Biochemist: The target is an IS110-like transposase N-terminal domain-containing protein from the Parcubacteria group, and the binder is a nanobody.

Target: MTTAQKQSCMFVGIDVHKDTHTAVGISPYGEKLFEITVGNYKEDFEALDKKVKEHSGVFSPFFGLEDVRGYGERLSGYLYDKYPVYHVPSILVDRQRQNATHPEKNDSLDALGVAKVMIQNMFHPH

Starting nanobody: QVQLVESGGGLVQPGRSLRLSCAASGYIDSRYLMAWYRQAPGKQRELVASIYSDGYGNYADSVKGRFTISRDNGKNTVYLQMNSLKPEDTAVYYCNVQLRDYWGQGTQVTVSS

The two are predicted to dock like this:
């Protein structure tokens, strides 16, 4: 993505777990715009979608998921034809956590780390 | 390749309405938002409205309540209904597919007595 394209995005990082997912949306400048934890069924994903649309403002949502164990398969299936989605490697998220001012592990910080990896890495929205 | 063609611009008096259309030729991936931007002389291009594939729209504060963005996915077309037009709405209006960098040539809207 070009710098101009990245500056038009709200990056939504998702920390995926078996029964729940925590999503953090950030502006291109790293400002947290929203956080939500949802379950793993369609009505939960619709609540996420509503939250995203309510907080995206001028920004175009671009999702990043860290999913090592396949727990995000339902969520990915919901998102794949609605939004651009990037599968974020766990090693990059781990490195982001280690470099953060607050290297504590929790779902909100992990989701934020996923979103920050998207800002910092060059990728193509296909 | 996608081409975008804007239409519906013109010269109108304050308080009147215009409807802009943006026809897309070719495939538009539903994952990407379509948007209307505007640029007045000497100013930076600014977002006016954007629309999701399901019809949910977002608006700049300066046009909220006066402008409505809509789409007809069957016709591959996006619309901007502009009501209660003001002189400060004078600009070239551009249609865009976000993150794909597809832009139209623009259509001039002039609001003047």
């Amino acid at each position: 993505m070009t710098t101009a394209q990245k500056q038009s995005c709200m990056f939504v990082g998702i920390d995926v777990h078996k029964d729940t997912h925590t999503a953090v949306g950030i502006s291109p400048y790293g400002e947290k715009l929203f956080e939500i934890t949802v379950g793993n069924y369609k009505e939960d994903f619709e609540a996420l979608d509503k939250k995203v649309k309510e907080h995206s403002g001028v920004f175009s949502p671009f999702f990043g998921l860290e999913d090592v164990r396949g727990y995000g398969e339902r969520l990915s299936g919901y998102l794949y034809d609605k939004y651009p989605v990037y599968h974020v490697p766990s090693i990059l998220v781990d490195r982001q956590r280690q470099n953060a001012t607050h290297p504590e592990k929790n779902d909100s910080l992990d989701a934020l780390g996923v979103a920050k990896v998207m800002i910092q890495n060059m990728f193509h929205p296909h | 390749q996608v081409q975008l063609v804007e239409s519906g611009g013109g010269l109108v008096q304050p308080g009147r309405s215009l409807r802009l259309s943006c026809a897309a030729s070719g495939y538009i991936d539903s994952r990407y938002l379509m948007a209307w931007y505007r640029q007045a002389p000497g100013k930076q291009r600014e977002l006016v409205a954007s629309i999701y594939s399901d019809g949910y729209g977002n608006y700049a504060d300066s046009v909220k309540g006066r402008f409505t963005i809509s789409r007809d996915n069957g016709k591959n077309t996006v619309y901007l209904q502009m009501n209660s037009l003001k002189p400060e709405d004078t600009a070239v209006y551009y249609c865009n597919v976000q993150l794909r960098d597809y832009w139209g040539q623009g259509t001039q809207v002039t609001v003047s007595s």

Where is the site?

Structural biologist: It spans the target's Lys53 to Phe62, Asp81 to Pro84, and Gln5 and Cys9 near the N-terminus. Numbering is sequential along each chain, without an antibody scheme. The effect of each sequence change is inferred from a modelled interface, so structures and outcomes are computed, not measured.

Biochemist: Each step alters the best nanobody so far, the template. What comes of S30H, Y52R, Y56F and L99N?

Structural biologist: The variant scores far below the template, with no reliable pose. In the template, CDR3's Leu99 rests against target Gln5, Cys9, Ser60 and Phe62, and CDR2's Tyr52 against target Lys53, Pro61 and Tyr83. Polar replacements may suit these partly hydrophobic surfaces poorly, though the four effects cannot be separated.

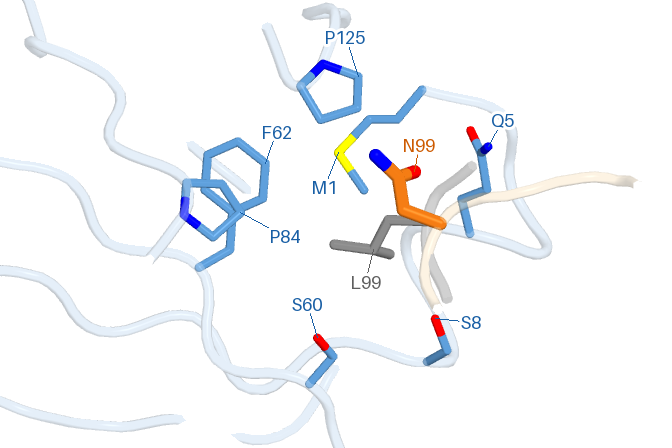
L99N overlaid on the template pose near target Gln5, Ser60 and Phe62, with the old side chain gray, the new one orange and target residues blue. In every panel, a dashed line is a polar contact in that particular model; some don't hold up in repeat predictions, and the text doesn't count them.

Biochemist: And D54A, N58H, L99K and R100N?

Structural biologist: The predicted effect is strongly negative, and placement becomes uncertain. Alanine cannot keep the salt bridge from binder Asp54 to target Lys53, while lysine brings a charge to Leu99's uncharged surroundings. Either could contribute.

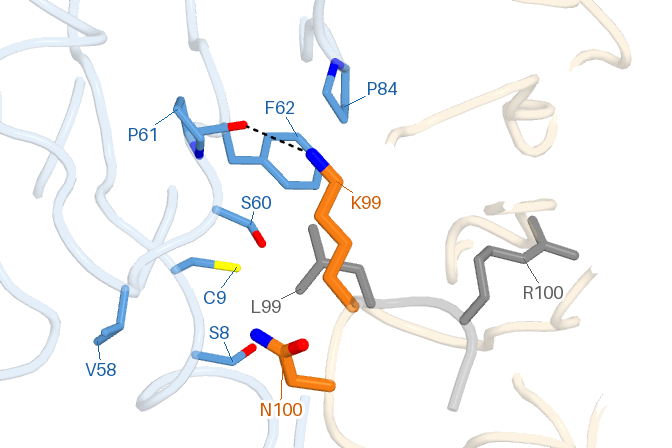
L99K and R100N near target Ser8, Cys9 and Phe62.

Biochemist: What about Y32K, D54S, Q98F and R100N?

Structural biologist: These are expected to reduce affinity sharply. Without a dependable pose, I can only note what is removed: CDR1's Tyr32 ring, which lies against target Pro84, and again Asp54's charge. Binder Gln98 and Arg100 only graze the target to begin with.

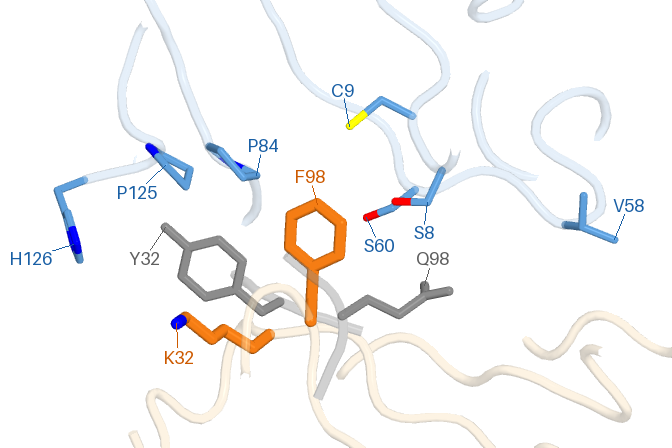
Q98F and Y32K overlaid on the template pose near target Val58, Ser60 and Pro84.

Biochemist: Suppose the replacements are just Y52S and L99V.

Structural biologist: The modelled interface deteriorates badly, leaving no convincing arrangement. Both side chains shrink at positions that touch several target residues. Valine is still hydrophobic, so lost reach may matter, though losing the binder's Tyr52 ring could be enough alone.

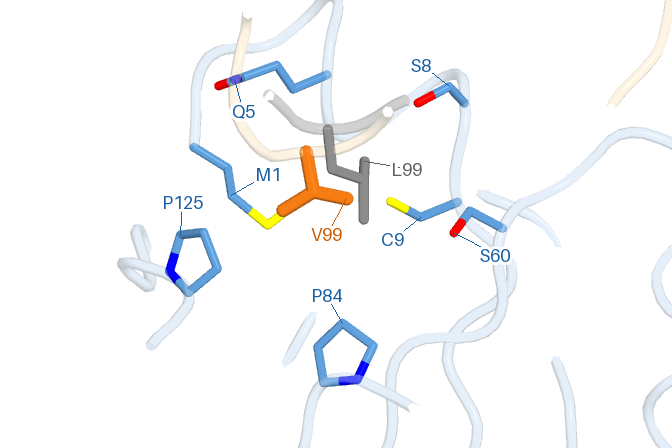
L99V near target Gln5, Cys9 and Ser60.

Biochemist: How do R31I, Y32M, L33N and L99Y fare?

Structural biologist: They score below the template. Binder Ile31 adds contact with target Pro84, but Met32 finds no stable partner and Asn33 only brushes the surface. Tyr99 keeps the backbone hydrogen bond to target Gln5 and adds one to Pro61's backbone, while leaving Phe62. Binder Ser30 loses its bond to target Asp81, and Asn58 its contact with target Gly57. The losses apparently outweigh the gains.

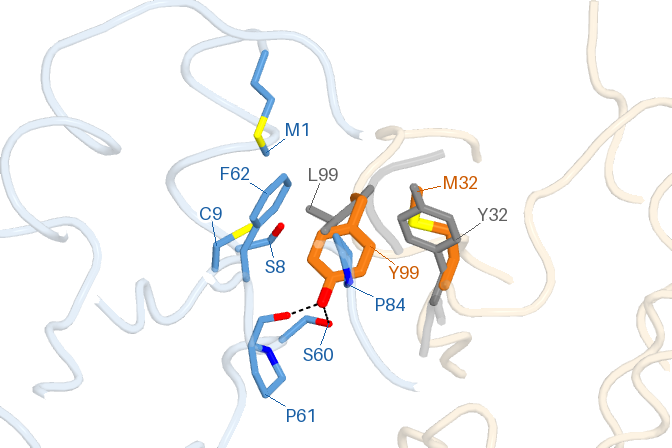
L99Y and Y32M near target Cys9, Pro61 and Pro84.

Biochemist: What happens with Y52D, Y56W, R100Y and D101T?

Structural biologist: The predicted effect is heavily negative, with no trustworthy pose. Binder Tyr52 and Tyr56 both lean on target Lys53 in the template. Aspartate might complement that lysine's charge, but it cannot supply a ring's broad contact with target Pro61 and Tyr83.

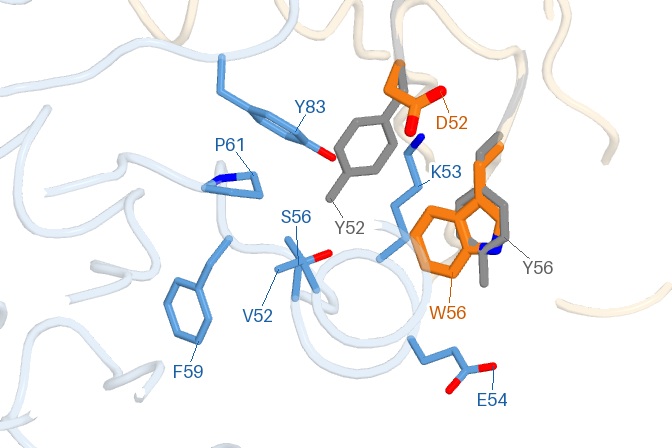
Y52D and Y56W overlaid on the template pose near target Lys53, Pro61 and Tyr83.

Biochemist: And S50L, D54W, Y56D and L99W?

Structural biologist: That set scores far lower, and the binder has no settled position. Both of the binder's Asp54 and Tyr56 contacts with target Lys53 are altered at once. Tryptophan might also crowd Leu99's site, but that is conjecture.

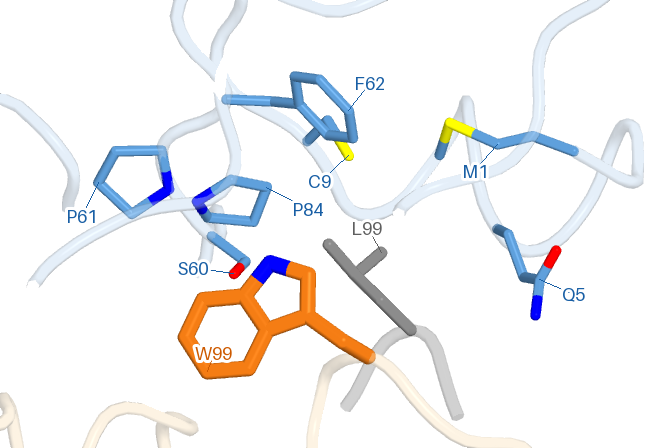
L99W overlaid on the template pose near target Gln5, Cys9 and Phe62.

Biochemist: What do R31N and L99S do?

Structural biologist: They are expected to reduce affinity greatly, and the docking is unresolved. The binder's long Arg31 lies along target Asp81, Lys82 and Tyr83. Asparagine is shorter and serine offers little of leucine's hydrophobic surface, so both patches plausibly lose coverage.

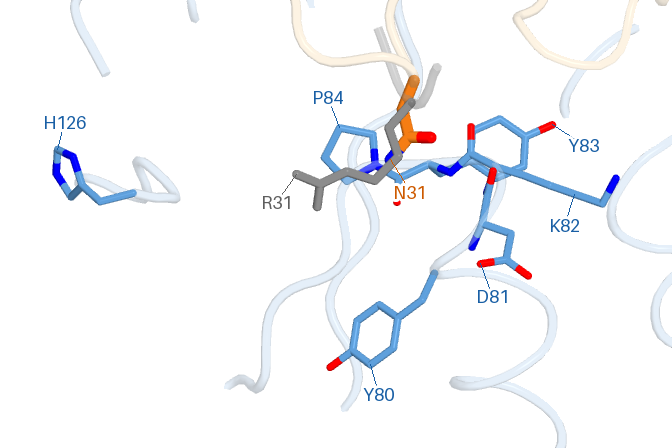
R31N near target Asp81, Lys82 and Tyr83.

Biochemist: How about L33D, Y56M, L99S and D101G?

Structural biologist: The modelled interface deteriorates severely, with no credible pose. Binder Leu33 hardly reaches target Ser60 and Pro61, and Asp101 has no lasting contact. Removing Leu99's bulk and Tyr56's ring is the likelier cost, although burying a charge at position 33 could also hurt.

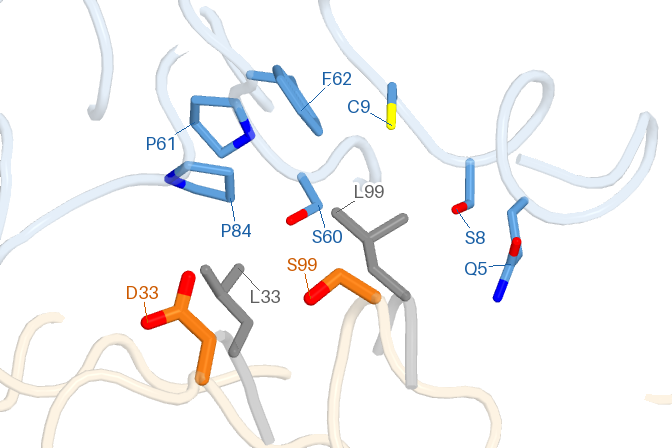
L99S and L33D overlaid on the template pose near target Cys9, Ser60 and Pro61.

Biochemist: What of Y32W with L33N?

Structural biologist: The modelled interface improves, and this becomes the template. Where binder Tyr32 touched only target Pro84, tryptophan also reaches Cys9 and Phe62, suggesting that its larger ring fills a hydrophobic patch. Asn33 sits against target Ser60 with a backbone hydrogen bond. Binder Arg31 and Ser53 gain bonds to the backbones of target Tyr80 and Lys82 respectively, while the Ser30 and Asn58 contacts go. Asn33 made no such bond beside Met32, so context probably matters.

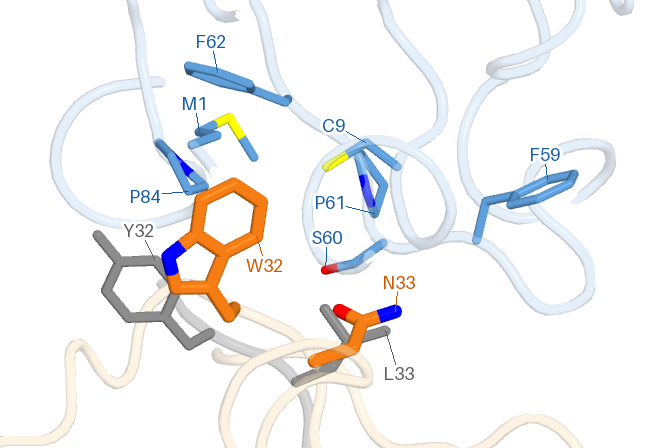
Y32W and L33N near target Cys9, Ser60, Phe62 and Pro84.

Biochemist: From there, what about D29S, W32K, N33L and D54S?

Structural biologist: The variant falls far below the new template and cannot be placed reliably. It gives up the binder's Trp32 ring, Asn33, and Asp54's salt bridges, which now reach both Lys53 and Lys82 on the target. Any of these could matter.

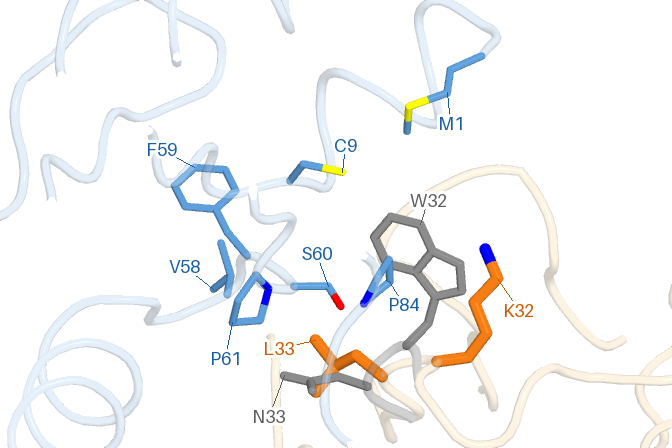
W32K and N33L overlaid on the template pose near target Cys9, Ser60 and Pro84.

Biochemist: And R31Y, N33A, Y56E and L99E?

Structural biologist: A large drop in affinity is predicted, with the pose in doubt. Tyrosine is unlikely to reproduce binder Arg31's bond to target Tyr80. Glutamate puts a charge where Leu99 now meets target Gln5, Ser8 and Cys9, none of which can neutralize it.

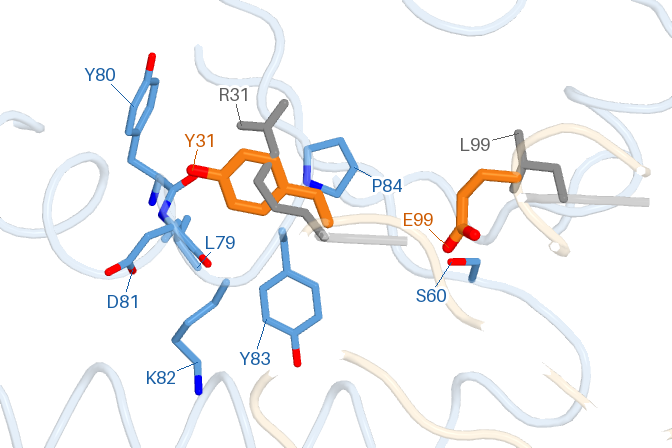
R31Y and L99E overlaid on the template pose near target Ser60, Tyr80 and Pro84.

Biochemist: What follows from R31I, W32A, Y52L and D54Y?

Structural biologist: The predicted effect is very negative, and no clear pose emerges. Two binder rings and two charges disappear together. Alanine in particular cannot span target Cys9, Phe62 and Pro84 as Trp32 does, though its share of the loss is unknown.

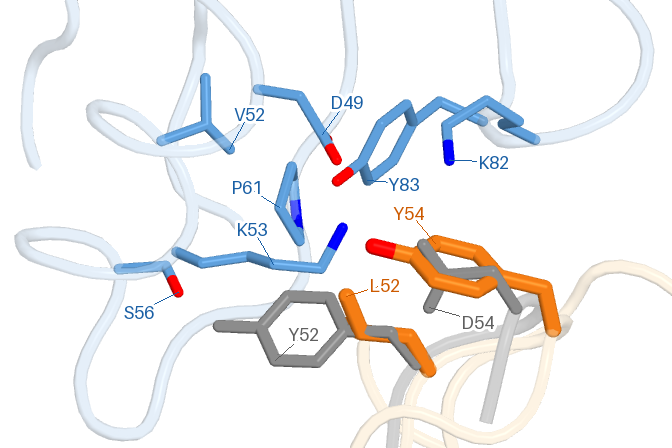
Y52L and D54Y overlaid on the template pose near target Lys53, Pro61 and Lys82.

Biochemist: How do R31K, Y52W, S53A and L99E compare?

Structural biologist: They score far below the template, again without a firm pose. Lysine keeps binder Arg31's charge and tryptophan keeps Tyr52's aromatic character, but their shapes differ. Binder Ser53, which bonds to target Lys82, loses its hydroxyl, and Glu99 remains a suspect.

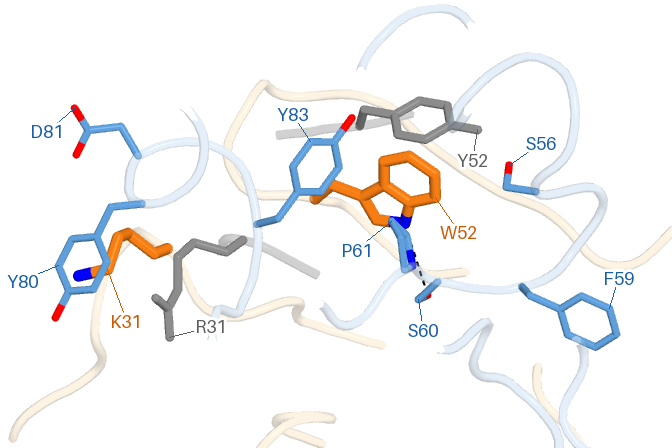
Y52W and R31K near target Pro61, Tyr80 and Tyr83.

Biochemist: What about Y52F, Q98F, L99Y and R100Y?

Structural biologist: Together they are expected to enhance affinity, and all four enter the template. Binder Phe52 keeps tyrosine's packing without its hydrogen bond to target Ser56. Phe98 covers target Val58, Phe59 and Ser60, where glutamine had no steady contact. Tyr99 meets target Met1, Gln5 and Pro125, makes backbone hydrogen bonds with Gln5 and Ser8, and bonds to His124. Tyr100 gives up arginine's contact with target Ser8, while binder Arg31 and Trp32 reach the target's C-terminus. Wider aromatic coverage probably helps, but Phe98, Tyr99 and Tyr100 each also occur in lower-scoring sets, so none earns sole credit.

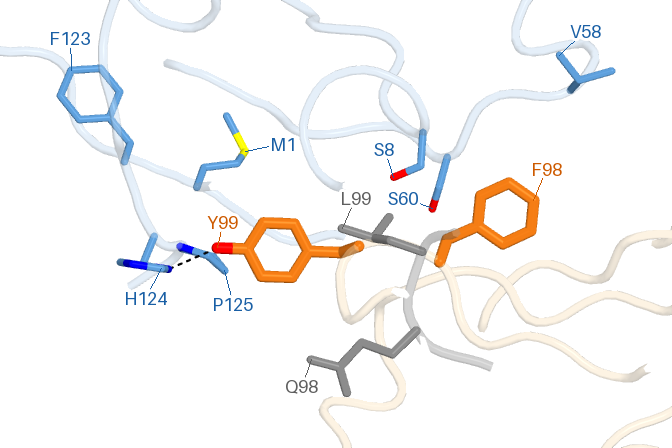
L99Y and Q98F near target Met1, Val58, His124 and Pro125.

Biochemist: And W32Y with N33Y?

Structural biologist: The modelled interface deteriorates greatly. Binder Tyr32 holds only target Pro84, giving up Cys9, Ser60, Phe62 and Pro125. Tyr33 touches target Ser60 without the backbone bond. Binder Tyr99 picks up target Phe62 and Pro84 but loses its Ser8 bond, and Phe98 leaves target Val58 and Phe59. This suggests that the Trp32 and Asn33 pair also helps position CDR3.

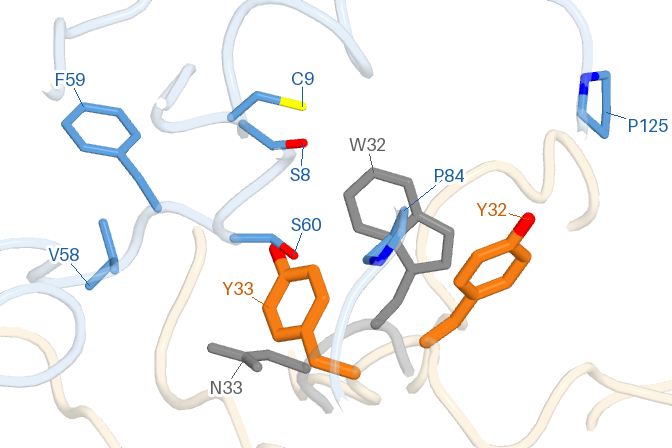
W32Y and N33Y near target Cys9, Ser60, Pro84 and Pro125.

Biochemist: Which design is best overall?

Structural biologist: The one carrying Y32W, L33N, Y52F, Q98F, L99Y and R100Y. It scores far above the start, with a confidently predicted interface.

Final nanobody: QVQLVESGGGLVQPGRSLRLSCAASGYIDSRWNMAWYRQAPGKQRELVASIFSDGYGNYADSVKGRFTISRDNGKNTVYLQMNSLKPEDTAVYYCNVFYYDYWGQGTQVTVSS

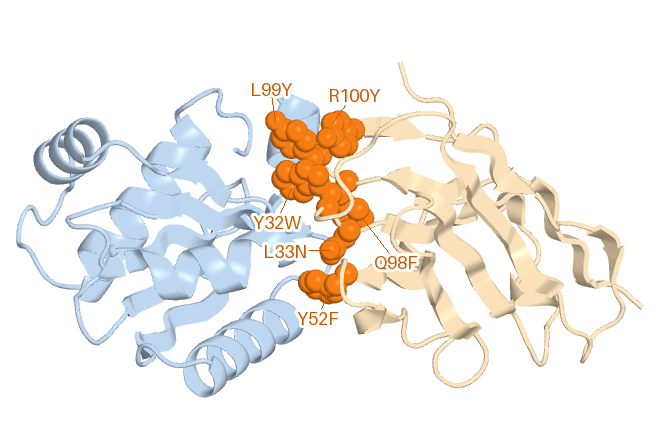
The whole final complex, with the target pale blue, the binder pale orange and side chains that differ from the start as orange spheres.

Biochemist: So what does this target want from a binder?

Structural biologist: The predictions favor well-fitted rings: binder Trp32 over target Cys9, Phe62 and Pro84; phenylalanine or tyrosine at 52 against target Pro61 and Tyr83; Phe98 along target Val58 to Ser60; and, in that setting, Tyr99 between the target's termini. Around these, they favor Arg31 bonding to the target backbone, Asn33 beside target Ser60, Asp54 paired with target Lys53 and Lys82, and Tyr56 against that same Lys53. They disfavor shrinking Trp32, small or charged residues at 52 or 99, and losing Asp54's charge. Because replacements always come in groups, these preferences are inferred from combinations.